User: The target is subunit 5 of the actin-related protein 2/3 complex, from fabids. Where does this 91-residue minibinder sit on it?

Target: MAGAEGFVEADNAEAIITRIEHKSRKIETLLKQYKPVEALKTALEGTYAIIGDERCKSAHWLVVHRAIMAIKDVDGMLSSLDPEYYDILMKGRALMQR

Starting binder: SEELKKEEKLKAEFEREKEILGKILMALAKYKGYDPEKALKMFKKRVKKGVKKIEKEEELSEAEKIIKMMQANFEAFDAVVEVIEEAAEAQ

Structure prediction before any mutation:
Amino acid sequence: MAGAEGFVEADNAEAIITRIEHKSRKIETLLKQYKPVEALKTALEGTYAIIGDERCKSAHWLVVHRAIMAIKDVDGMLSSLDPEYYDILMKGRALMQR
Amino acid sequence: SEELKKEEKLKAEFEREKEILGKILMALAKYKGYDPEKALKMFKKRVKKGVKKIEKEEELSEAEKIIKMMQANFEAFDAVVEVIEEAAEAQ
Repeated sequence: MAGAEGFVEADNAEAIITRIEHKSRKIETLLKQYKPVEALKTALEGTYAIIGDERCKSAHWLVVHRAIMAIKDVDGMLSSLDPEYYDILMKGRALMQR
Repeated sequence: SEELKKEEKLKAEFEREKEILGKILMALAKYKGYDPEKALKMFKKRVKKGVKKIEKEEELSEAEKIIKMMQANFEAFDAVVEVIEEAAEAQ
């Protein structure tokens, strides 16, 4: 089966947490640049943190929470988003499922 | 006291997180052709249910309960997005 790297990473909670911590630093950089929408996208992208492990769930929630709380004008942000971004939000949300 | 002030700050964060997630949820519902107000109602109901369950946990401090309530916002959000996706696929 191709994709052994992906399956190993999905099965290893410590690796997932390390990736989330890396993401957290990226999010802080984006927030310093006044890019909260990009920070939220980063928080929701490409993580297996939502699968079954409470440490991974808590770590993932924390980075999403940090990005969400940085959004000052949610209504303004939402009215200006490209439609593709909604698909990214829905897809990133799916990675938070069990 | 400092403990009470920390708890008040956490409660405000819980309410703000709920508000933001609720608005994002309504936008996602509209995008997918689901009734935004119905989605918001389901979200608030699920949050309330989760909050009631957490409030009954005698082993948790007040601060720990509020943090779990913030996570419950997120779980409610996720559950309603799944409902929206399933409804969209059924069409």

Model: The site is largely helical. Binder helix 1 runs from target Trp61, His65 and Met69 toward Tyr86, while helix 3 spans target Trp61, Arg93 and Met90. All structures and binding effects here are computed, not measured.

User: Could Met70Leu, in helix 3, give the binder a tighter hold?

Model: No, the predicted hold is looser. Leucine rests against target Trp61 as methionine does, but binder Leu21 loses target Ile68, and binder Phe74 loses target Val64. The branched side chain may unsettle nearby packing.

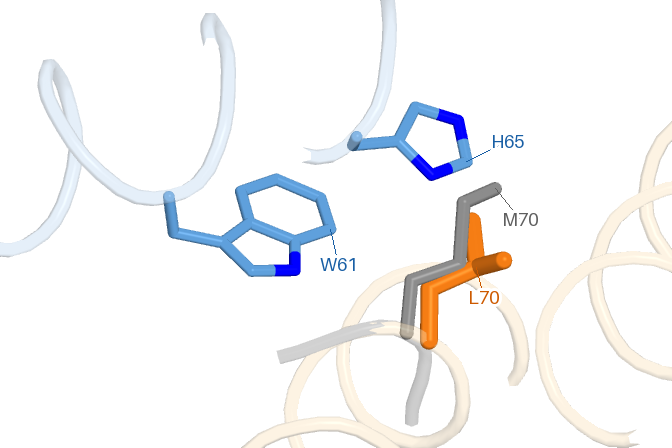
Met70Leu beside target Trp61 and His65, with the old side chain gray, the new one orange and target residues blue. Throughout, dashed lines are the polar contacts of just the one model drawn; only those that persist from model to model count as bonds in the text.

User: Does the Phe77Glu variant, also in helix 3, hold on as well as before?

Model: No, it is predicted to hold less well. Phenylalanine only grazes target Arg93, whereas glutamate forms a salt bridge with it. However, binder Glu17 loses its hydrogen bond to target Trp61, which may outweigh the new pairing.

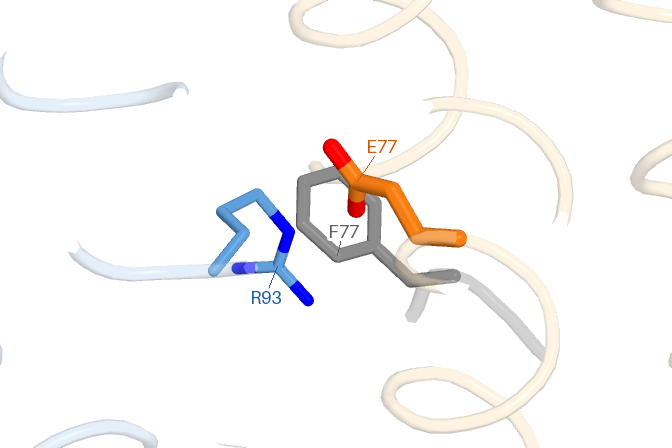
Phe77Glu with target Arg93.

User: How would you categorise Phe74Glu, on the same helix?

Model: Affinity-neutral, by prediction. The ring lies against target Trp61, Val64 and Met96, while glutamate keeps only Trp61. Its carbon stem may be enough there, though the contacts don't explain why the losses are tolerated. The start remains the running best.

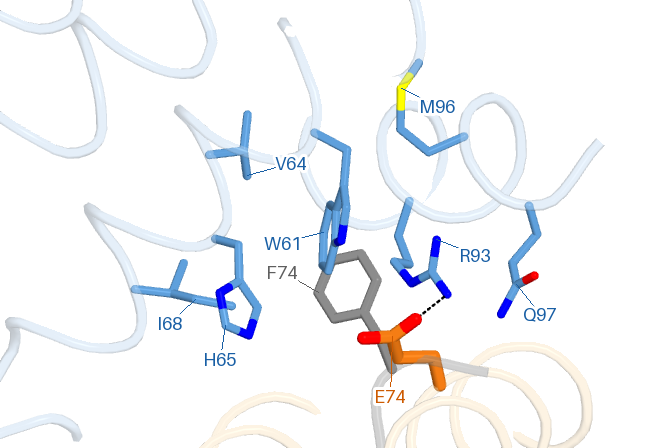
Phe74Glu among target Trp61, Val64 and Met96.

User: Could Glu17Tyr, in helix 1, tighten the hold?

Model: No, a looser hold is expected. Glutamate hydrogen-bonds to target Trp61 and His65, whose ring nitrogens suit a carboxylate. The variant cannot be placed reliably, so tyrosine's contacts are unknown.

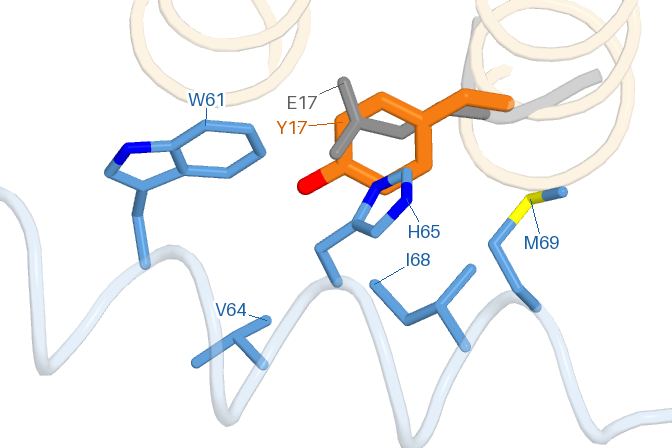
Glu17Tyr near target Trp61, His65 and Ile68.

User: With Glu13Phe, a turn earlier, does the binder hold as well?

Model: No, it holds far less well in the prediction. Glutamate leans on target Met69. A ring might seem a good partner for methionine, but this design has no trustworthy bound arrangement, leaving the cause unclear.

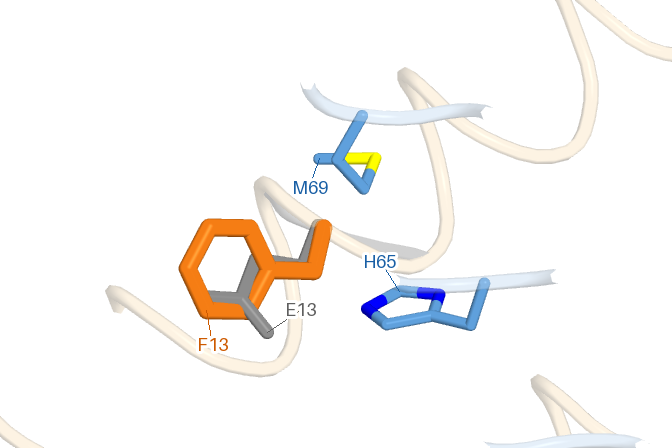
Glu13Phe laid onto the earlier design's pose, with target His65 and Met69.

User: Which category fits Tyr31Lys, further along helix 1?

Model: It is predicted to reduce affinity. Tyrosine covers target Pro83, Tyr86 and Asp87, whereas lysine meets only Tyr86 and forms no salt bridge with Asp87. A broad ring probably fits this patch better than a thin, flexible chain.

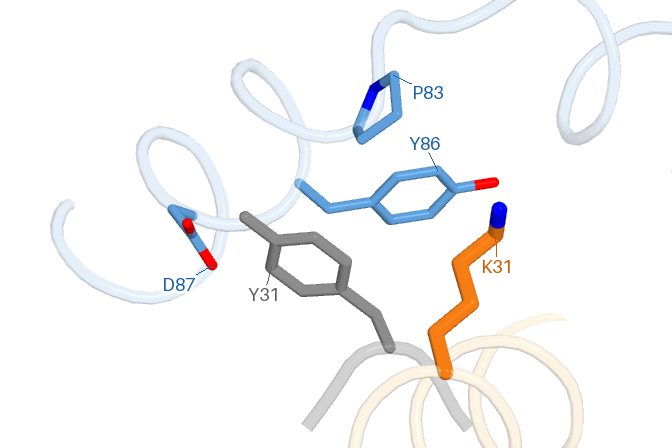
Tyr31Lys beside target Pro83, Tyr86 and Asp87.

User: Could Gln71Met + Glu85Ala, both in helix 3, strengthen the hold?

Model: Yes, the modelled hold is tighter, and this becomes the running best. Binder position 71 trades a hydrogen bond to target Ser58 for packing against Lys57, keeping Trp61. Binder position 85 gives up its salt bridge to target Arg93 and now only brushes Met90. Neither replacement can be credited alone.

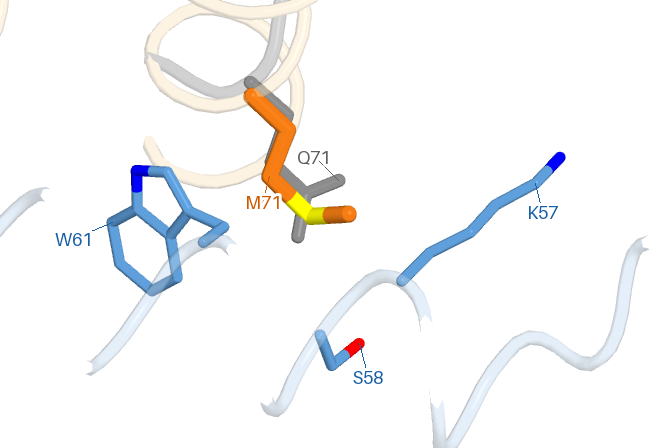
Gln71Met with target Lys57, Ser58 and Trp61.

User: Does that design hold as well with Asp78Asn added in helix 3?

Model: Yes, and even better by prediction, so the replacement is carried forward. In the preceding design, aspartate scarcely reaches target Arg93. Asparagine both hydrogen-bonds to it and lies against it, suggesting that a neutral amide settles more snugly here.

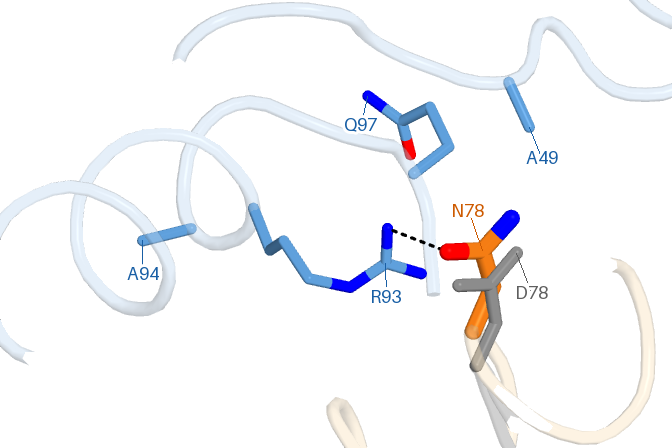
Asp78Asn near target Arg93, Ala94 and Gln97.

User: How would you class Glu17Tyr + Phe77Lys?

Model: Strongly affinity-reducing, as computed. Tyrosine keeps a hydrogen bond to target Trp61 and spreads over His65, Ile68 and Met69, but loses the hydrogen bond to His65. Lysine gives up phenylalanine's faint touch on target Leu44 and finds no stable partner. Glu17Tyr is also unfavorable alone, though both replacements may contribute.

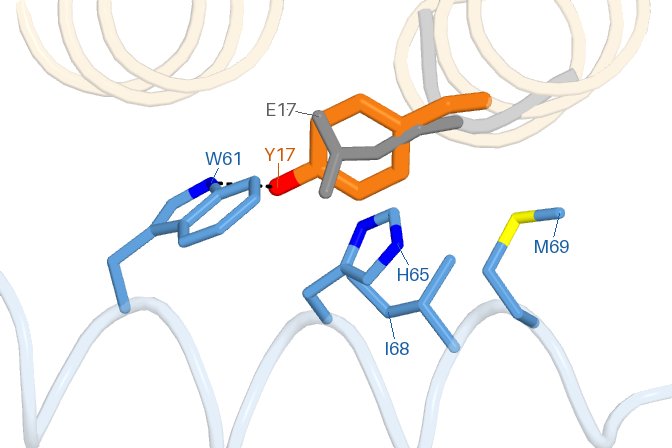
Glu17Tyr among target Trp61, His65, Ile68 and Met69.

User: Could Glu13Asp + Glu17Leu give a firmer grip?

Model: No, the predicted grip is far looser. The shorter aspartate keeps target Met69 but no longer reaches His65. Leucine meets target Ile68 but cannot reproduce the hydrogen bonds to Trp61 and His65. Stripping those rings of polar partners is a plausible cause.

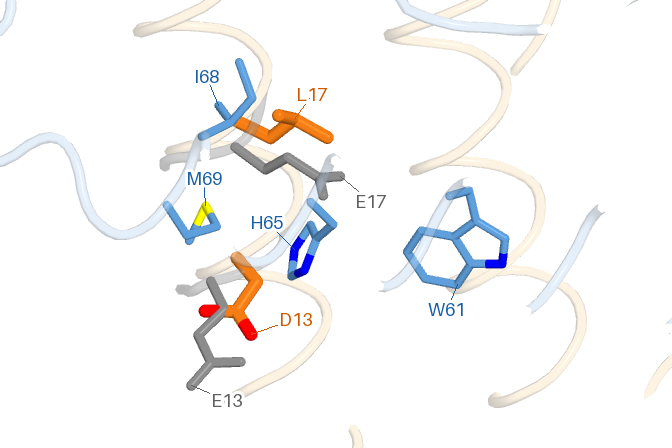
Glu13Asp + Glu17Leu with target Trp61, His65, Ile68 and Met69.

User: Does Ile20Ala + Glu75Asp preserve the hold?

Model: No, the modelled hold weakens. In helix 1, alanine keeps target Ile68 and Val74 but loses Ile71. In helix 3, either acid merely skims target Lys57. Binder Asn78 also loses its hydrogen bond to target Arg93. Thinner hydrophobic packing may matter, but the replacements are not separated.

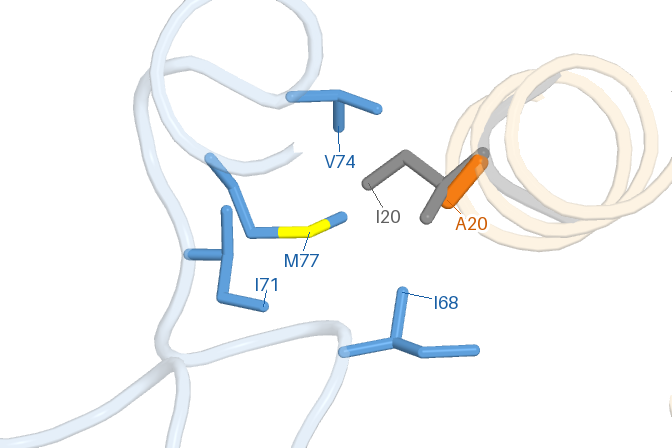
Ile20Ala near target Ile68, Ile71 and Val74.

User: Where does Glu82Tyr, in helix 3, fall?

Model: It is predicted to enhance affinity and joins the running best. Glutamate hardly meets target Arg93, while tyrosine lies against Ala94 and Gln97. Binder Val81 also gains contact with target Met90. The ring seems to put an underused position to work.

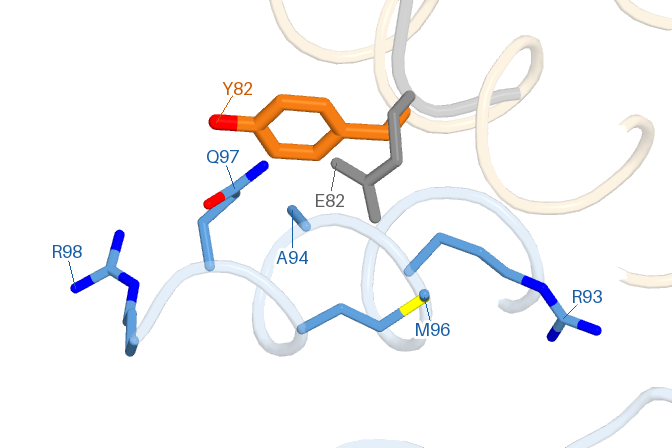
Glu82Tyr beside target Arg93, Ala94 and Gln97.

User: Could the reversal Asn78Asp now tighten the hold?

Model: No, the computed hold is looser. Aspartate forms a salt bridge with target Arg93 but lacks asparagine's packing against Arg93 and Met96. Close fit apparently counts for more than complementary charge here.

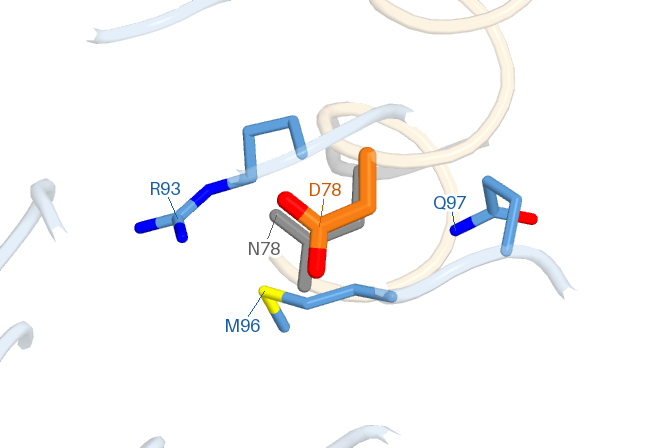
Asn78Asp with target Arg93, Met96 and Gln97.

User: Does the Phe74Tyr variant hold on as well?

Model: Yes, about as well, by prediction. Tyrosine keeps phenylalanine's current contacts with target His60, Trp61 and Val64, reaches Leu44 and Tyr48, and hydrogen-bonds to His60 and Arg93. The cost of removing water from its hydroxyl may cancel those gains. The running best keeps phenylalanine.

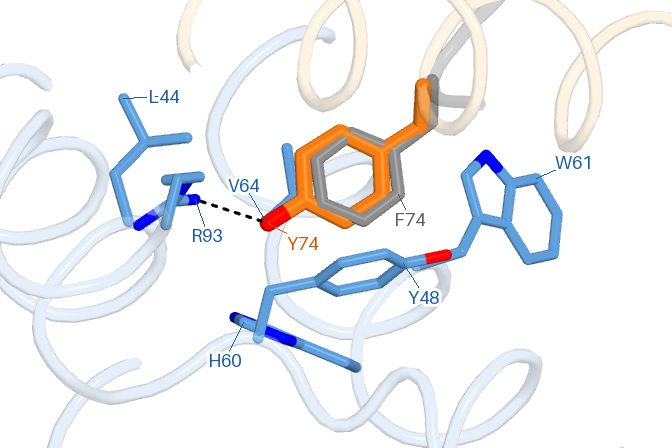
Phe74Tyr among target Leu44, Tyr48, His60, Trp61 and Arg93.

User: How would you categorise Phe74Ser?

Model: Sharply affinity-reducing, in the prediction. Serine only grazes target His60 and loses Trp61 and Val64, probably leaving a gap. A new salt bridge between binder Glu75 and target Lys57 does not compensate.

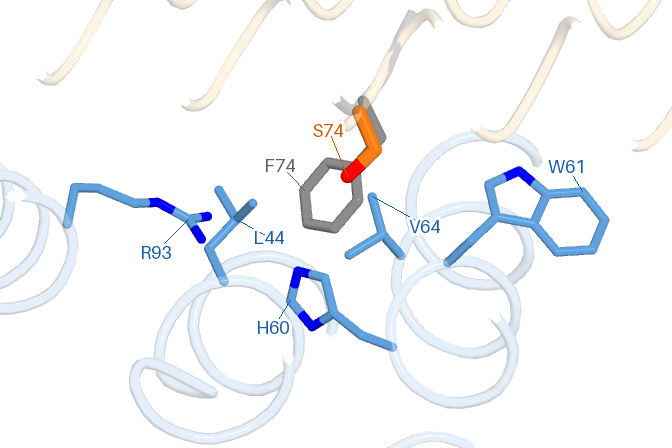
Phe74Ser near target His60, Trp61 and Val64.

User: Could Asn78Asp + Ala85Glu improve the grip?

Model: No, a far looser grip is expected. Aspartate again trades packing for a salt bridge with target Arg93, while glutamate touches target Met90 as alanine does. The drop exceeds that of Asn78Asp alone, suggesting that an acid at binder position 85 adds a cost in this combination.

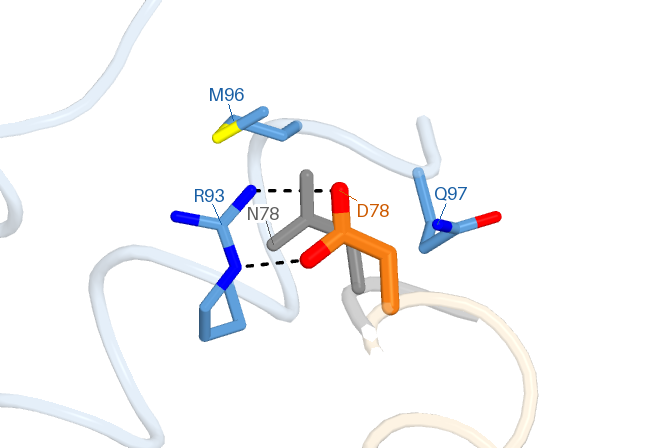
Asn78Asp beside target Arg93 and Met96.

User: Does the hold stay as good with Phe74Asp?

Model: No, it is predicted to be much weaker. Aspartate pairs with target Arg93 but leaves His60, Trp61 and Val64. Charge alone is an unlikely cause, since glutamate is tolerated in the starting design. Reach may matter more: phenylalanine, tyrosine and glutamate all meet target Trp61, whereas serine and aspartate do not.

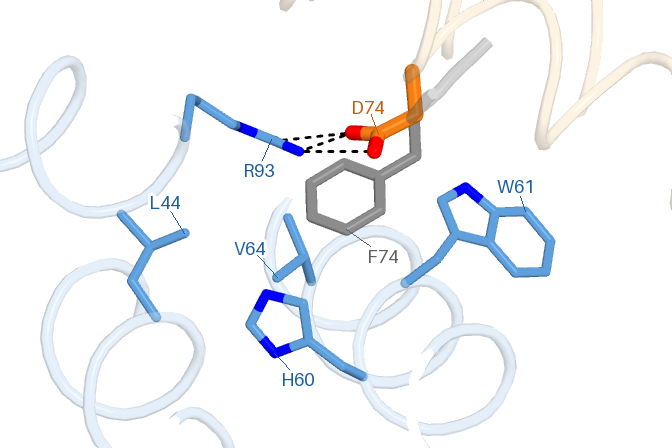
Phe74Asp with target His60, Trp61, Val64 and Arg93.

User: Which category fits Met71Val?

Model: Affinity-neutral, as modelled. Methionine contacts target Ser58 and Trp61, and valine contacts Lys57 and Trp61. Either nonpolar side chain seems adequate beside the tryptophan. Methionine stays in the running best.

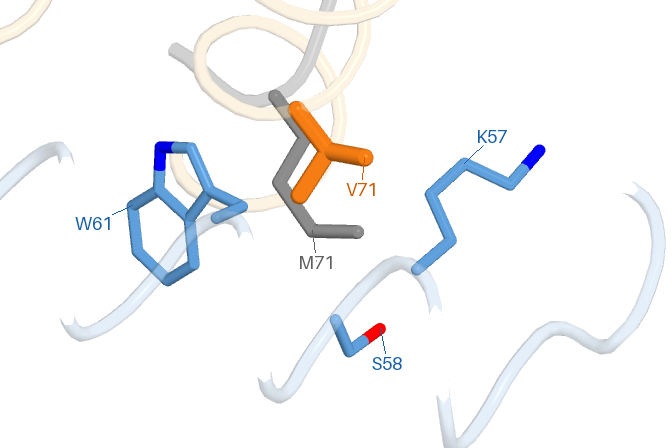
Met71Val near target Lys57, Ser58 and Trp61.

User: Could Ile24Met + Tyr82Glu give a tighter hold?

Model: No, the predicted hold is looser. In helix 1, methionine keeps target Met77 but exchanges Leu81 for Leu40. Glutamate abandons target Ala94 and Gln97 and only brushes Arg93. Undoing the favorable tyrosine could explain the decline, so methionine's own effect is unknown.

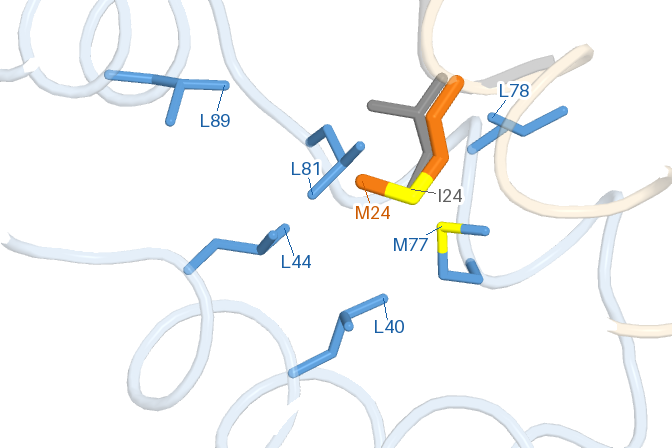
Ile24Met among target Leu40, Met77 and Leu81.

User: Which design is best overall?

Model: The one carrying Gln71Met + Asp78Asn + Glu82Tyr + Glu85Ala. It is predicted to bind far better than the start, with a confidently modelled interface.

Final binder: SEELKKEEKLKAEFEREKEILGKILMALAKYKGYDPEKALKMFKKRVKKGVKKIEKEEELSEAEKIIKMMMANFEAFNAVVYVIAEAAEAQ

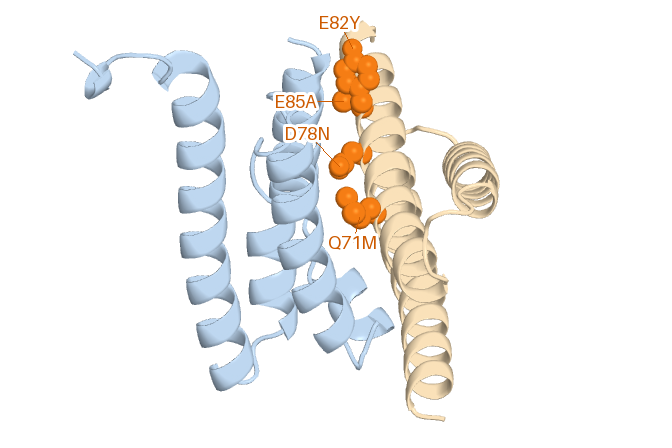
The whole final complex, with the target pale blue, the binder pale orange and side chains that differ from the start as orange spheres.

User: What does this target want from a binder?

Model: On binder helix 1, the predictions favor Glu13 beside target His65 and Met69, and Glu17 hydrogen-bonding to target Trp61 and His65. Binder Ile20 and Ile24 cover the neighboring hydrophobic surface, though neither is changed alone. Binder position 31 does better with tyrosine than lysine against target Pro83 and Tyr86.

On binder helix 3, they favor methionine or valine at 71, and a side chain at 74 long enough to reach target Trp61, such as phenylalanine or tyrosine. They also favor a neutral amide at 78 against target Arg93, tyrosine at 82 over target Ala94 and Gln97, and probably alanine at 85 beside target Met90. Binder Met70 and Phe77 are worth keeping.

They disfavor hydrophobic or aromatic replacements for binder Glu13 and Glu17, short polar residues at binder position 74, and acids at binder positions 77, 78 and 82. Target Arg93 readily forms salt bridges in these models, but no design that introduces one improves predicted binding.